Target, eukaryotic translation initiation factor 5A: MTEVETFESAGEVAEKTYPIRAGEVKKGMIVMLKGFPCKVIEVTTSKTGKHGHAKANITGLDIFTGAKKVDISPTSHNMTAPFVTVSSYTLLDVSEDGFCSLMDEAGETREDLKCPDSNSPDSELGDKIRAALEAGKDVSVTVTKAMDSEVITDYKEQDAA

Starting minibinder: QSFYDFFSSKKLTAEEVIERIKAQPKFSGVEAEEKDGFLEIRFKNYTIAIPESVLNENSLDYLIEILDELKKQ

Modelled complex:
């Protein structure tokens, strides 16, 4: 039995993006900067002295690597923003090679995501996750997905019942 | 088929988007909240956030495609 394949959205980018005007970009939004999904940390607007083109100078941190990216775009131009999906999983274990065993609400498991290391945006996150698990806490992790990339970006812990 | 086509689509309020999604039985577990100019959509263990300013028929279609993918997972 074959299912009908879903057509991709219109436009040059996969269906997982939408346009936003550069002048409407604000701190906390996720937008593509230099081709990478970034969480915006600073926006400054410059007015050129010659009725020029108001320009937004947008600084963000790559949501997967933490790398700072800067783009400058006229405020009237469109930028691209990814659809971002955030999901929660129960952390069952972290293997010696750093892969996390994660369980969803249905009880299904996956082991394809690595525990964050010191090169991640939060350099201490992986150590905190391991410490919570070693302390016997109930640990859940937050997974962020955008542009076909997935990484663990946060965690929560509770005392075991 | 371009960003211009995206913006020319009929604008929708967050309430209209929520109604359209919840009208489909396959999305009965969807919860939604408007917060700080964003529409947050929660489904199963997933959350999606999108600015209210870009909600229209096209962005609704994209949201439905994403929710369909999440349902299969």
């Amino acid at each position: 039995m074959t299912e009908v394949e879903t057509f991709e959205s219109a436009g040059e980018v996969a269906e997982k993006t939408y346009p936003i005007r550069a002048g409407e970009v604000k701190k906390g939004m996720i937008v593509m900067l230099k081709g990478f999904p970034c969480k915006v940390i600073e926006v400054t607007t410059s007015k050129t002295g010659k009725h020029g083109h108001a320009k937004a100078n947008i600084t963000g941190l790559d949501i997967f690597t933490g790398a700072k990216k800067v783009d400058i775009s006229p405020t009237s131009h469109n930028m691209t923003a990814p659809f971002v999906t955030v999901s929660s999983y129960t952390l069952l274990d972290v293997s010696e090679d750093g892969f996390c065993s994660l369980m969803d609400e249905a009880g299904e498991t996956r082991e394809d995501l690595k525990c964050p290391d010191s090169n991640s945006p939060d350099s201490e996150l992986g150590d905190k996750i391991r410490a919570a698990l070693e302390a016997g806490k109930d640990v859940s992790v937050t997974v962020t997905k955008a542009m076909d990339s997935e990484v663990i970006t946060d965690y929560k812990e509770q005392d075991a019942a | 088929q371009s960003f211009y086509d995206f913006f020319s689509s009929k604008k929708l309020t967050a309430e209209e988007v929520i109604e359209r999604i919840k009208a489909q039985p396959k999305f009965s577990g969807v919860e939604a909240e408007e917060k700080d100019g964003f529409l947050e959509i929660r489904f199963k263990n997933y959350t999606i956030a999108i600015p209210e300013s870009v909600l229209n028929e096209n962005s609704l279609d994209y949201l439905i495609e994403i929710l369909d993918e999440l349902k299969k997972q």

The site is a run of strands and loops on the target. The binder's third strand pairs with target V86 and S88 through the backbone of T47 and N45. Its first helix covers target Y18 and P19, while I50 and the third helix gather around target F83. All the structures and effects described here are computational predictions for the interface, with nothing measured. Each mutant is compared with the template, the best design up to that point.

N45S lowers predicted affinity. Binder N45 hydrogen-bonds to the backbone of target S88 and touches E105. Serine may be too short to do the same, but the mutant cannot be placed reliably on the target.

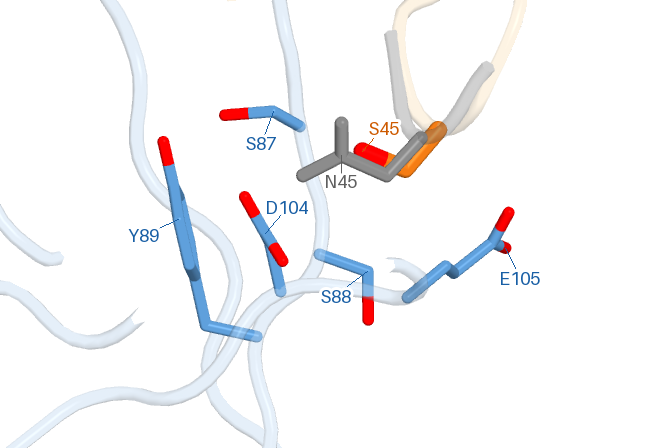
N45S near target S87, S88 and E105, with the old side chain gray, the new one orange and target residues blue. Only one of the repeated predictions is pictured each time, with dashes for its possible hydrogen bonds; the text follows the consensus of the predictions, so the two can differ.

Y62F leaves predicted affinity about level. Either ring rests against target F83, so the hydroxyl seems dispensable.

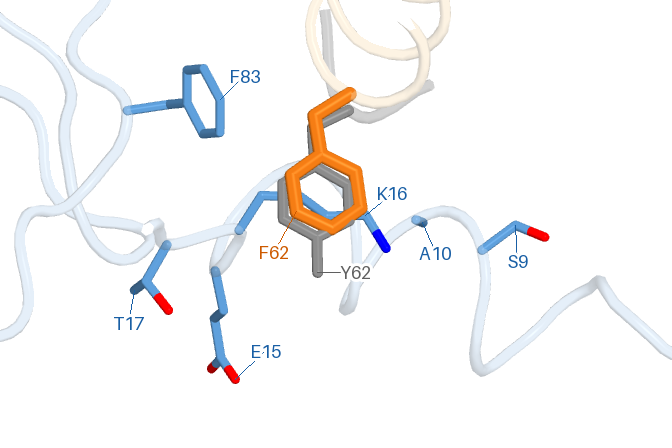
Y62F with target K16, T17 and F83.

Y4E comes out ahead in the prediction and becomes the template. Neither side chain holds a steady contact with the target, but binder Q1 now reaches target F7, and binder F3 reaches E5 and N78. The benefit is probably indirect, through how the start of the first helix settles.

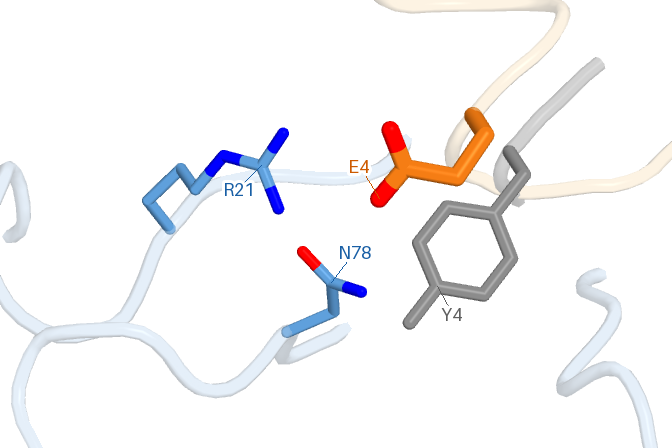
Y4E with target R21 and N78.

P51M is strongly disfavored by the calculation. The proline nestles against target Y18 and M29, and the mutant has no dependable binding geometry. A compact ring that also restrains the backbone may be hard to replace with a flexible chain.

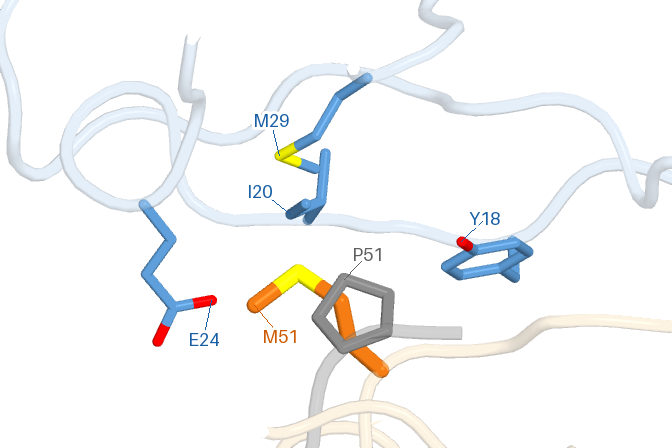
P51M with target Y18, I20 and M29.

With Y46I/T47V, predicted affinity falls sharply. V47 keeps the backbone bond to target V86, but I46 touches only T85, where tyrosine also reached S87. The binder's N-terminus loses contacts with target E5 and F7 too. Losing S87 may matter, though the two mutations cannot be separated.

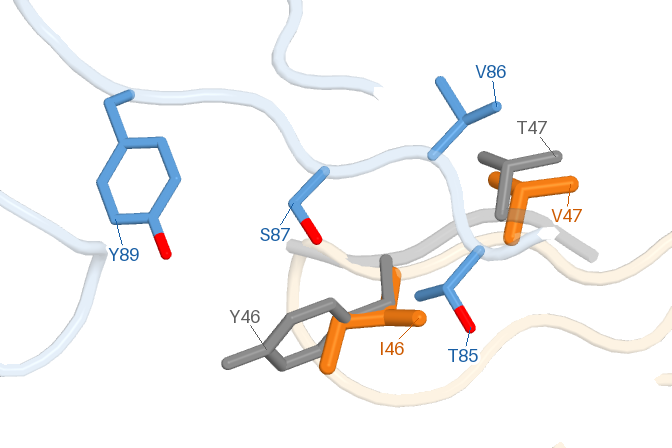
Y46I/T47V with target T85, V86 and S87.

Q1R/F6Y/F7M is expected to be a weaker binder. R1 gives up the glutamine's backbone bonds to target F7 and S9. Binder Y6 and M7 both keep target P19, but the former loses target F7 and the latter I20 and R21. The first helix thus covers less surface, with no single mutation clearly responsible.

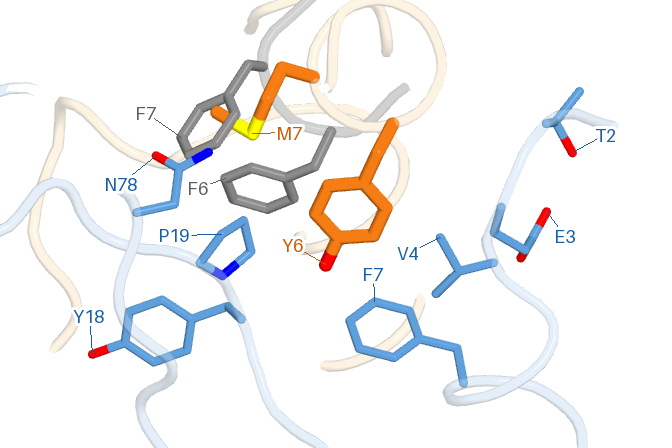
F6Y and F7M with target F7, Y18 and P19.

E40Y/Y62H comes out far behind in the prediction. Binder position 40 has no steady target contact either way. Y62 in this template touches target F7, S9 and F83, of which histidine keeps only F83, and binder F3 slips off P19.

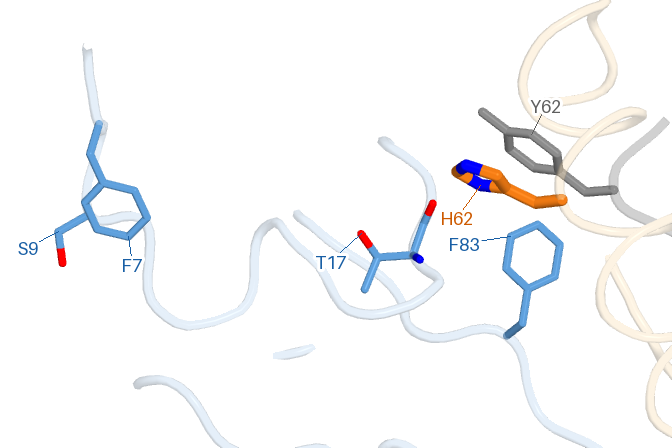
Y62H with target F7, S9 and F83.

Predicted affinity falls with Q73L. The binder's last residue goes from having no steady partner to grazing target A10. Y62 gains target K16, but the binder's N-terminal contacts with E5 and F7 thin out, perhaps outweighing that gain.

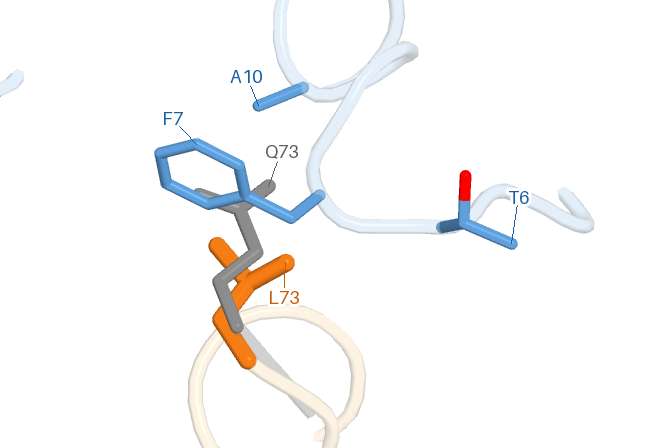
Q73L with target T6, F7 and A10.

The calculation heavily disfavors I48M/P51I/S53A. In the template, I48 brushes target V84 and T85, P51 meets Y18 and M29, and S53 has no steady partner. The mutant's placement is too uncertain to read contacts from. Replacing the proline is a plausible cause, given P51M, but is not isolated here.

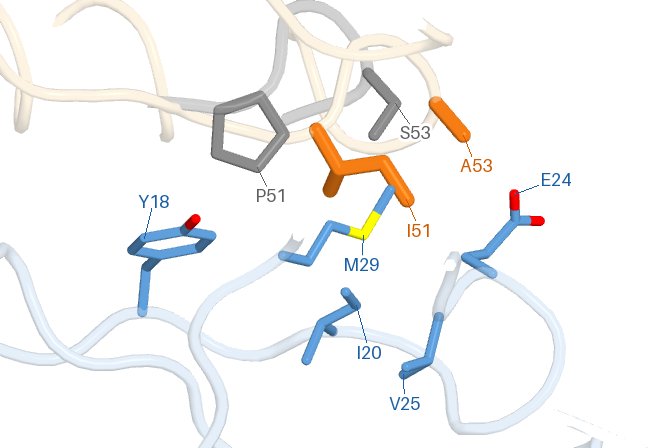
P51I and S53A with target Y18, I20 and M29.

Y62H alone comes out behind in the prediction. Histidine keeps target F83 and picks up K16, but loses F7 and S9, and the binder's N-terminus again sheds contacts. The drop is smaller than with E40Y/Y62H, suggesting that E40Y added a cost of its own.

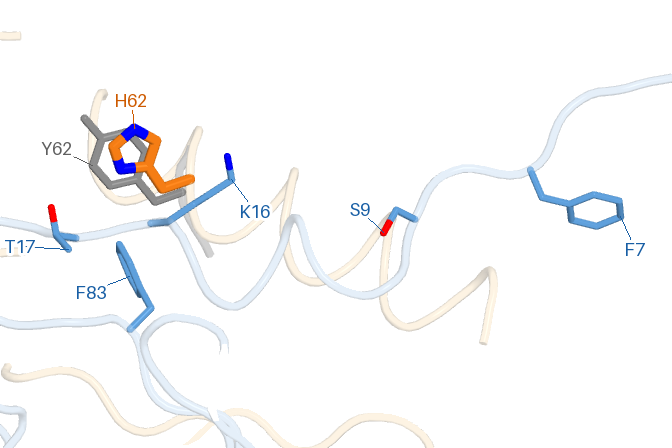
Y62H with target K16, T17 and F83.

Predicted affinity rises sharply with F3D/T47M, which becomes the template. Binder F3 spread across target E5, T6, F7, P19, N78 and T80. Aspartate keeps just P19 and N78 but hydrogen-bonds to N78, whose amide suits a carboxylate, and binder F7 now reaches N78 as well. M47 retains the backbone bond to target V86 and adds nonpolar contact with it. Either mutation could drive the gain, which comes despite binder Q1 and F6 leaving target F7.

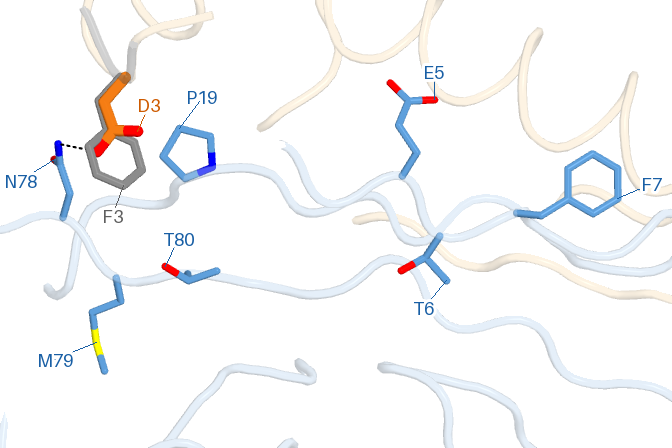
F3D with target E5, F7, P19 and N78.

I66V is expected to bind more weakly. Isoleucine reaches target F83, whereas valine, a carbon shorter, touches V13 instead. Nonpolar reach toward that ring seems to count.

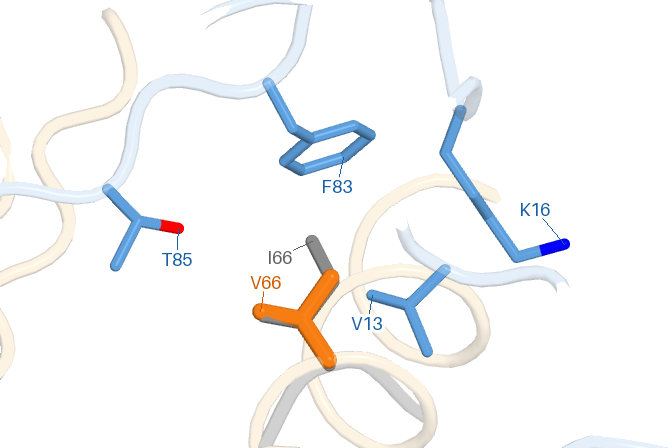
I66V with target V13, K16 and F83.

Y46H/L55N/Y62Q is favored by the calculation and is carried forward as the template. H46 gives up target T85 but hydrogen-bonds to S87. Q62 keeps target K16 and F83 and adds a hydrogen bond to the backbone of T17. Binder position 55 has no steady contact before or after, and P51 regains target Y18, lost with F3D/T47M. The new polar pairings are a likely explanation, though the credit cannot be divided.

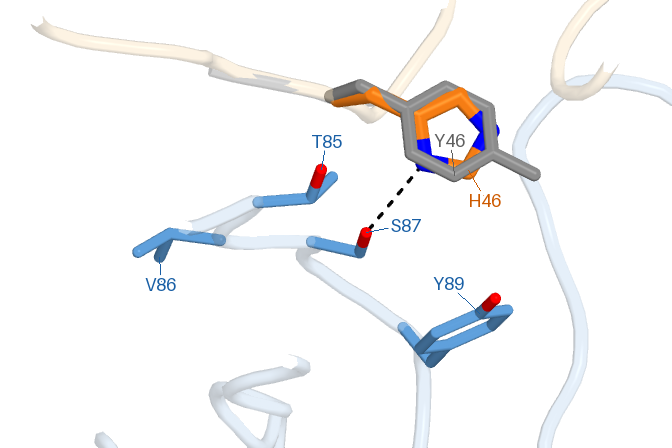
Y46H with target T85, V86 and S87.

E65D/I66A brings a steep fall in predicted affinity. Binder E65 formed a salt bridge with target K16, and I66 lay against K16 and F83. Neither shorter replacement keeps a steady hold on the target.

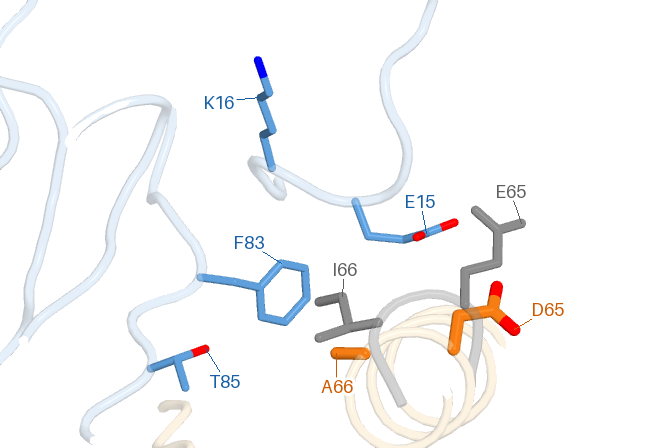
E65D/I66A with target K16, F83 and T85.

S59M/K72R is disfavored by the calculation. Serine only skims target F83, while methionine engages both F83 and Y18. Binder position 72 stays without a partner. However, Q62 loses its bond to target T17 and H46 shifts from S87 toward T85, so the added bulk may disturb the fit.

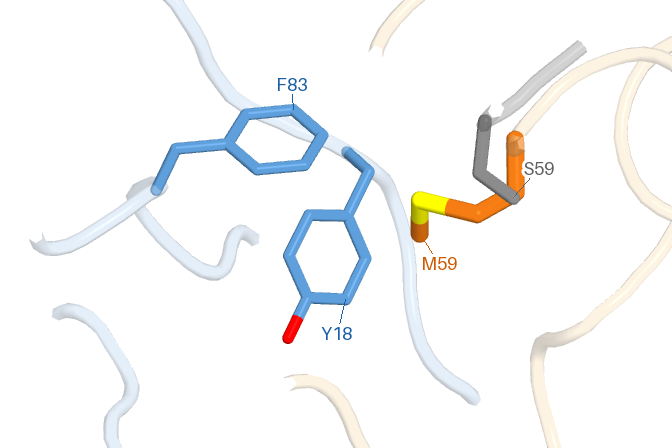
S59M with target Y18 and F83.

F6L/K44R/M47E comes out behind in the prediction. Leucine loses the phenylalanine's contacts with target Y18 and P19, and nearby D3 lets go of P19 and N78. R44, like lysine, only grazes target E105, and E47 preserves the backbone bond to V86. Loosening of the first helix is a plausible cause, uncompensated by a new salt bridge from binder E69 to target K16.

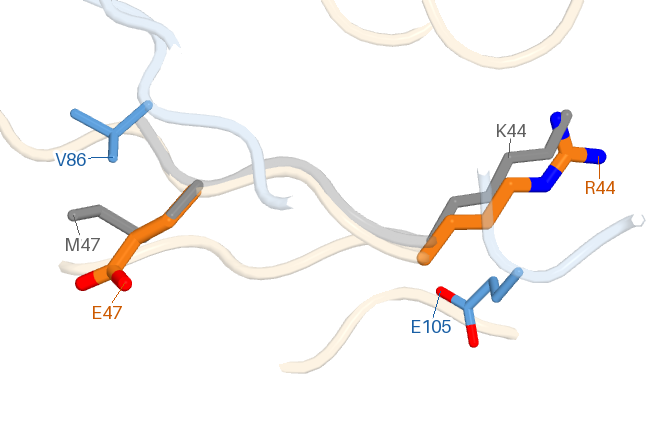
K44R and M47E with target V86 and E105.

E65D alone makes no real difference to predicted affinity. Aspartate still forms the salt bridge with target K16. This points to I66A as the main problem in E65D/I66A, in keeping with I66V.

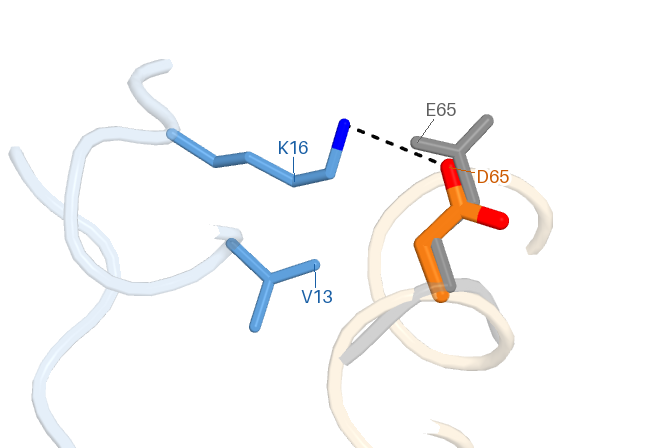
E65D with target V13 and K16.

A49F/Q62Y is expected to be a much weaker binder. Phenylalanine, like alanine, only brushes target V84. Tyrosine keeps target K16 and F83 but loses the bond to T17. Since earlier templates accommodated Y62, bulk at binder position 49 may contribute, but the contacts do not explain so large a drop.

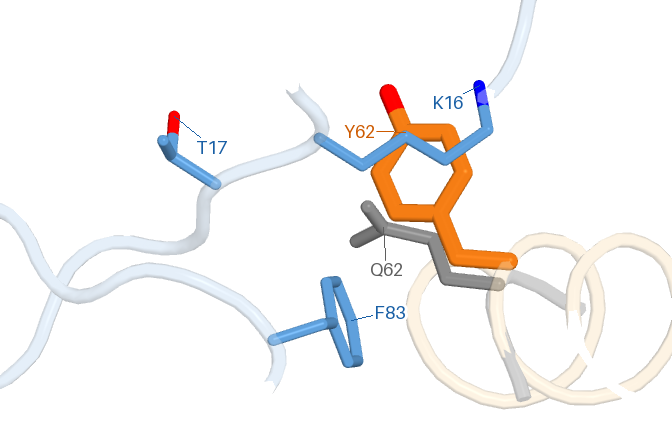
Q62Y with target K16, T17 and F83.

I50V/K72R comes out roughly even in the prediction, and the template stays. Valine still meets target F83, and arginine finds no steady partner. Binder F38 gains target G28 while P51 loses Y18. That K72R is tolerated here casts suspicion on S59M in the earlier pair.

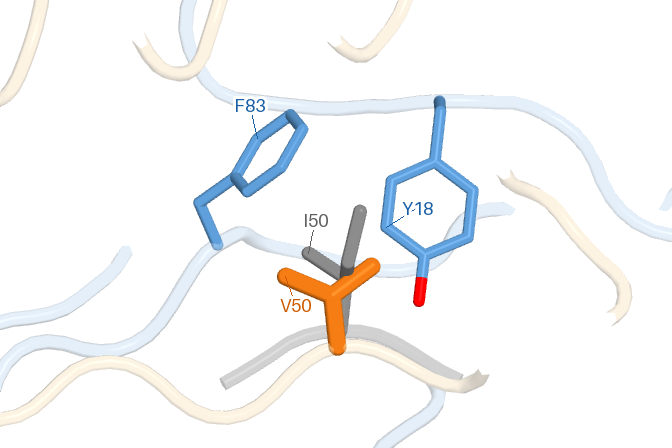
I50V with target Y18 and F83.

The best design overall carries F3D/Y4E/Y46H/T47M/L55N/Y62Q. It comes out far ahead of the start in the prediction, with a confidently modelled interface.

Final sequence: QSDEDFFSSKKLTAEEVIERIKAQPKFSGVEAEEKDGFLEIRFKNHMIAIPESVNNENSLDQLIEILDELKKQ

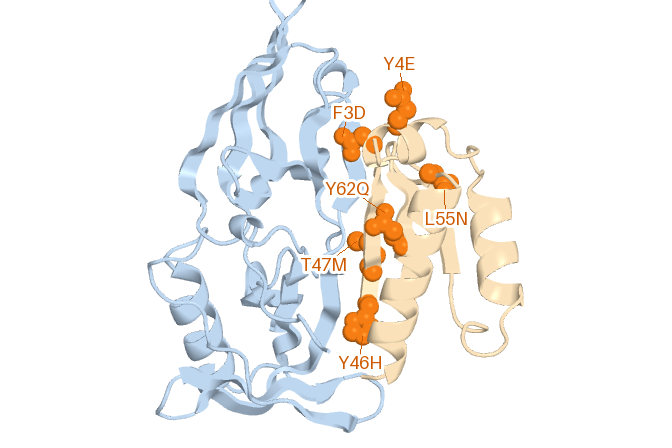
The final complex, with the target pale blue, the binder pale orange and side chains that differ from the start as orange spheres.

The predictions favor a binder that pairs its strand with target V86 and S88, with asparagine at 45, a hydrogen-bonding histidine at 46 beside target S87, and methionine at 47. Around target Y18, P19 and M29, they favor keeping binder F6, F7, F38 and P51. Target F83 is best served by nonpolar side chains at binder positions 50, 63 and 66. Valine appears adequate at 50, but 66 needs the reach of isoleucine.

Around these nonpolar patches, the favored design supplies matched polar groups: aspartate at 3 for target N78, glutamine at 62 for the T17 backbone, and either acid at 65 for K16. Glutamate at 4 helps without a steady contact of its own. The choices at 3, 46, 47 and 62 are supported only in combination. The calculation argues against replacing P51, shortening N45 or I66, and placing histidine at 62 or leucine at 73, and more tentatively against adding bulk at 49 or 59.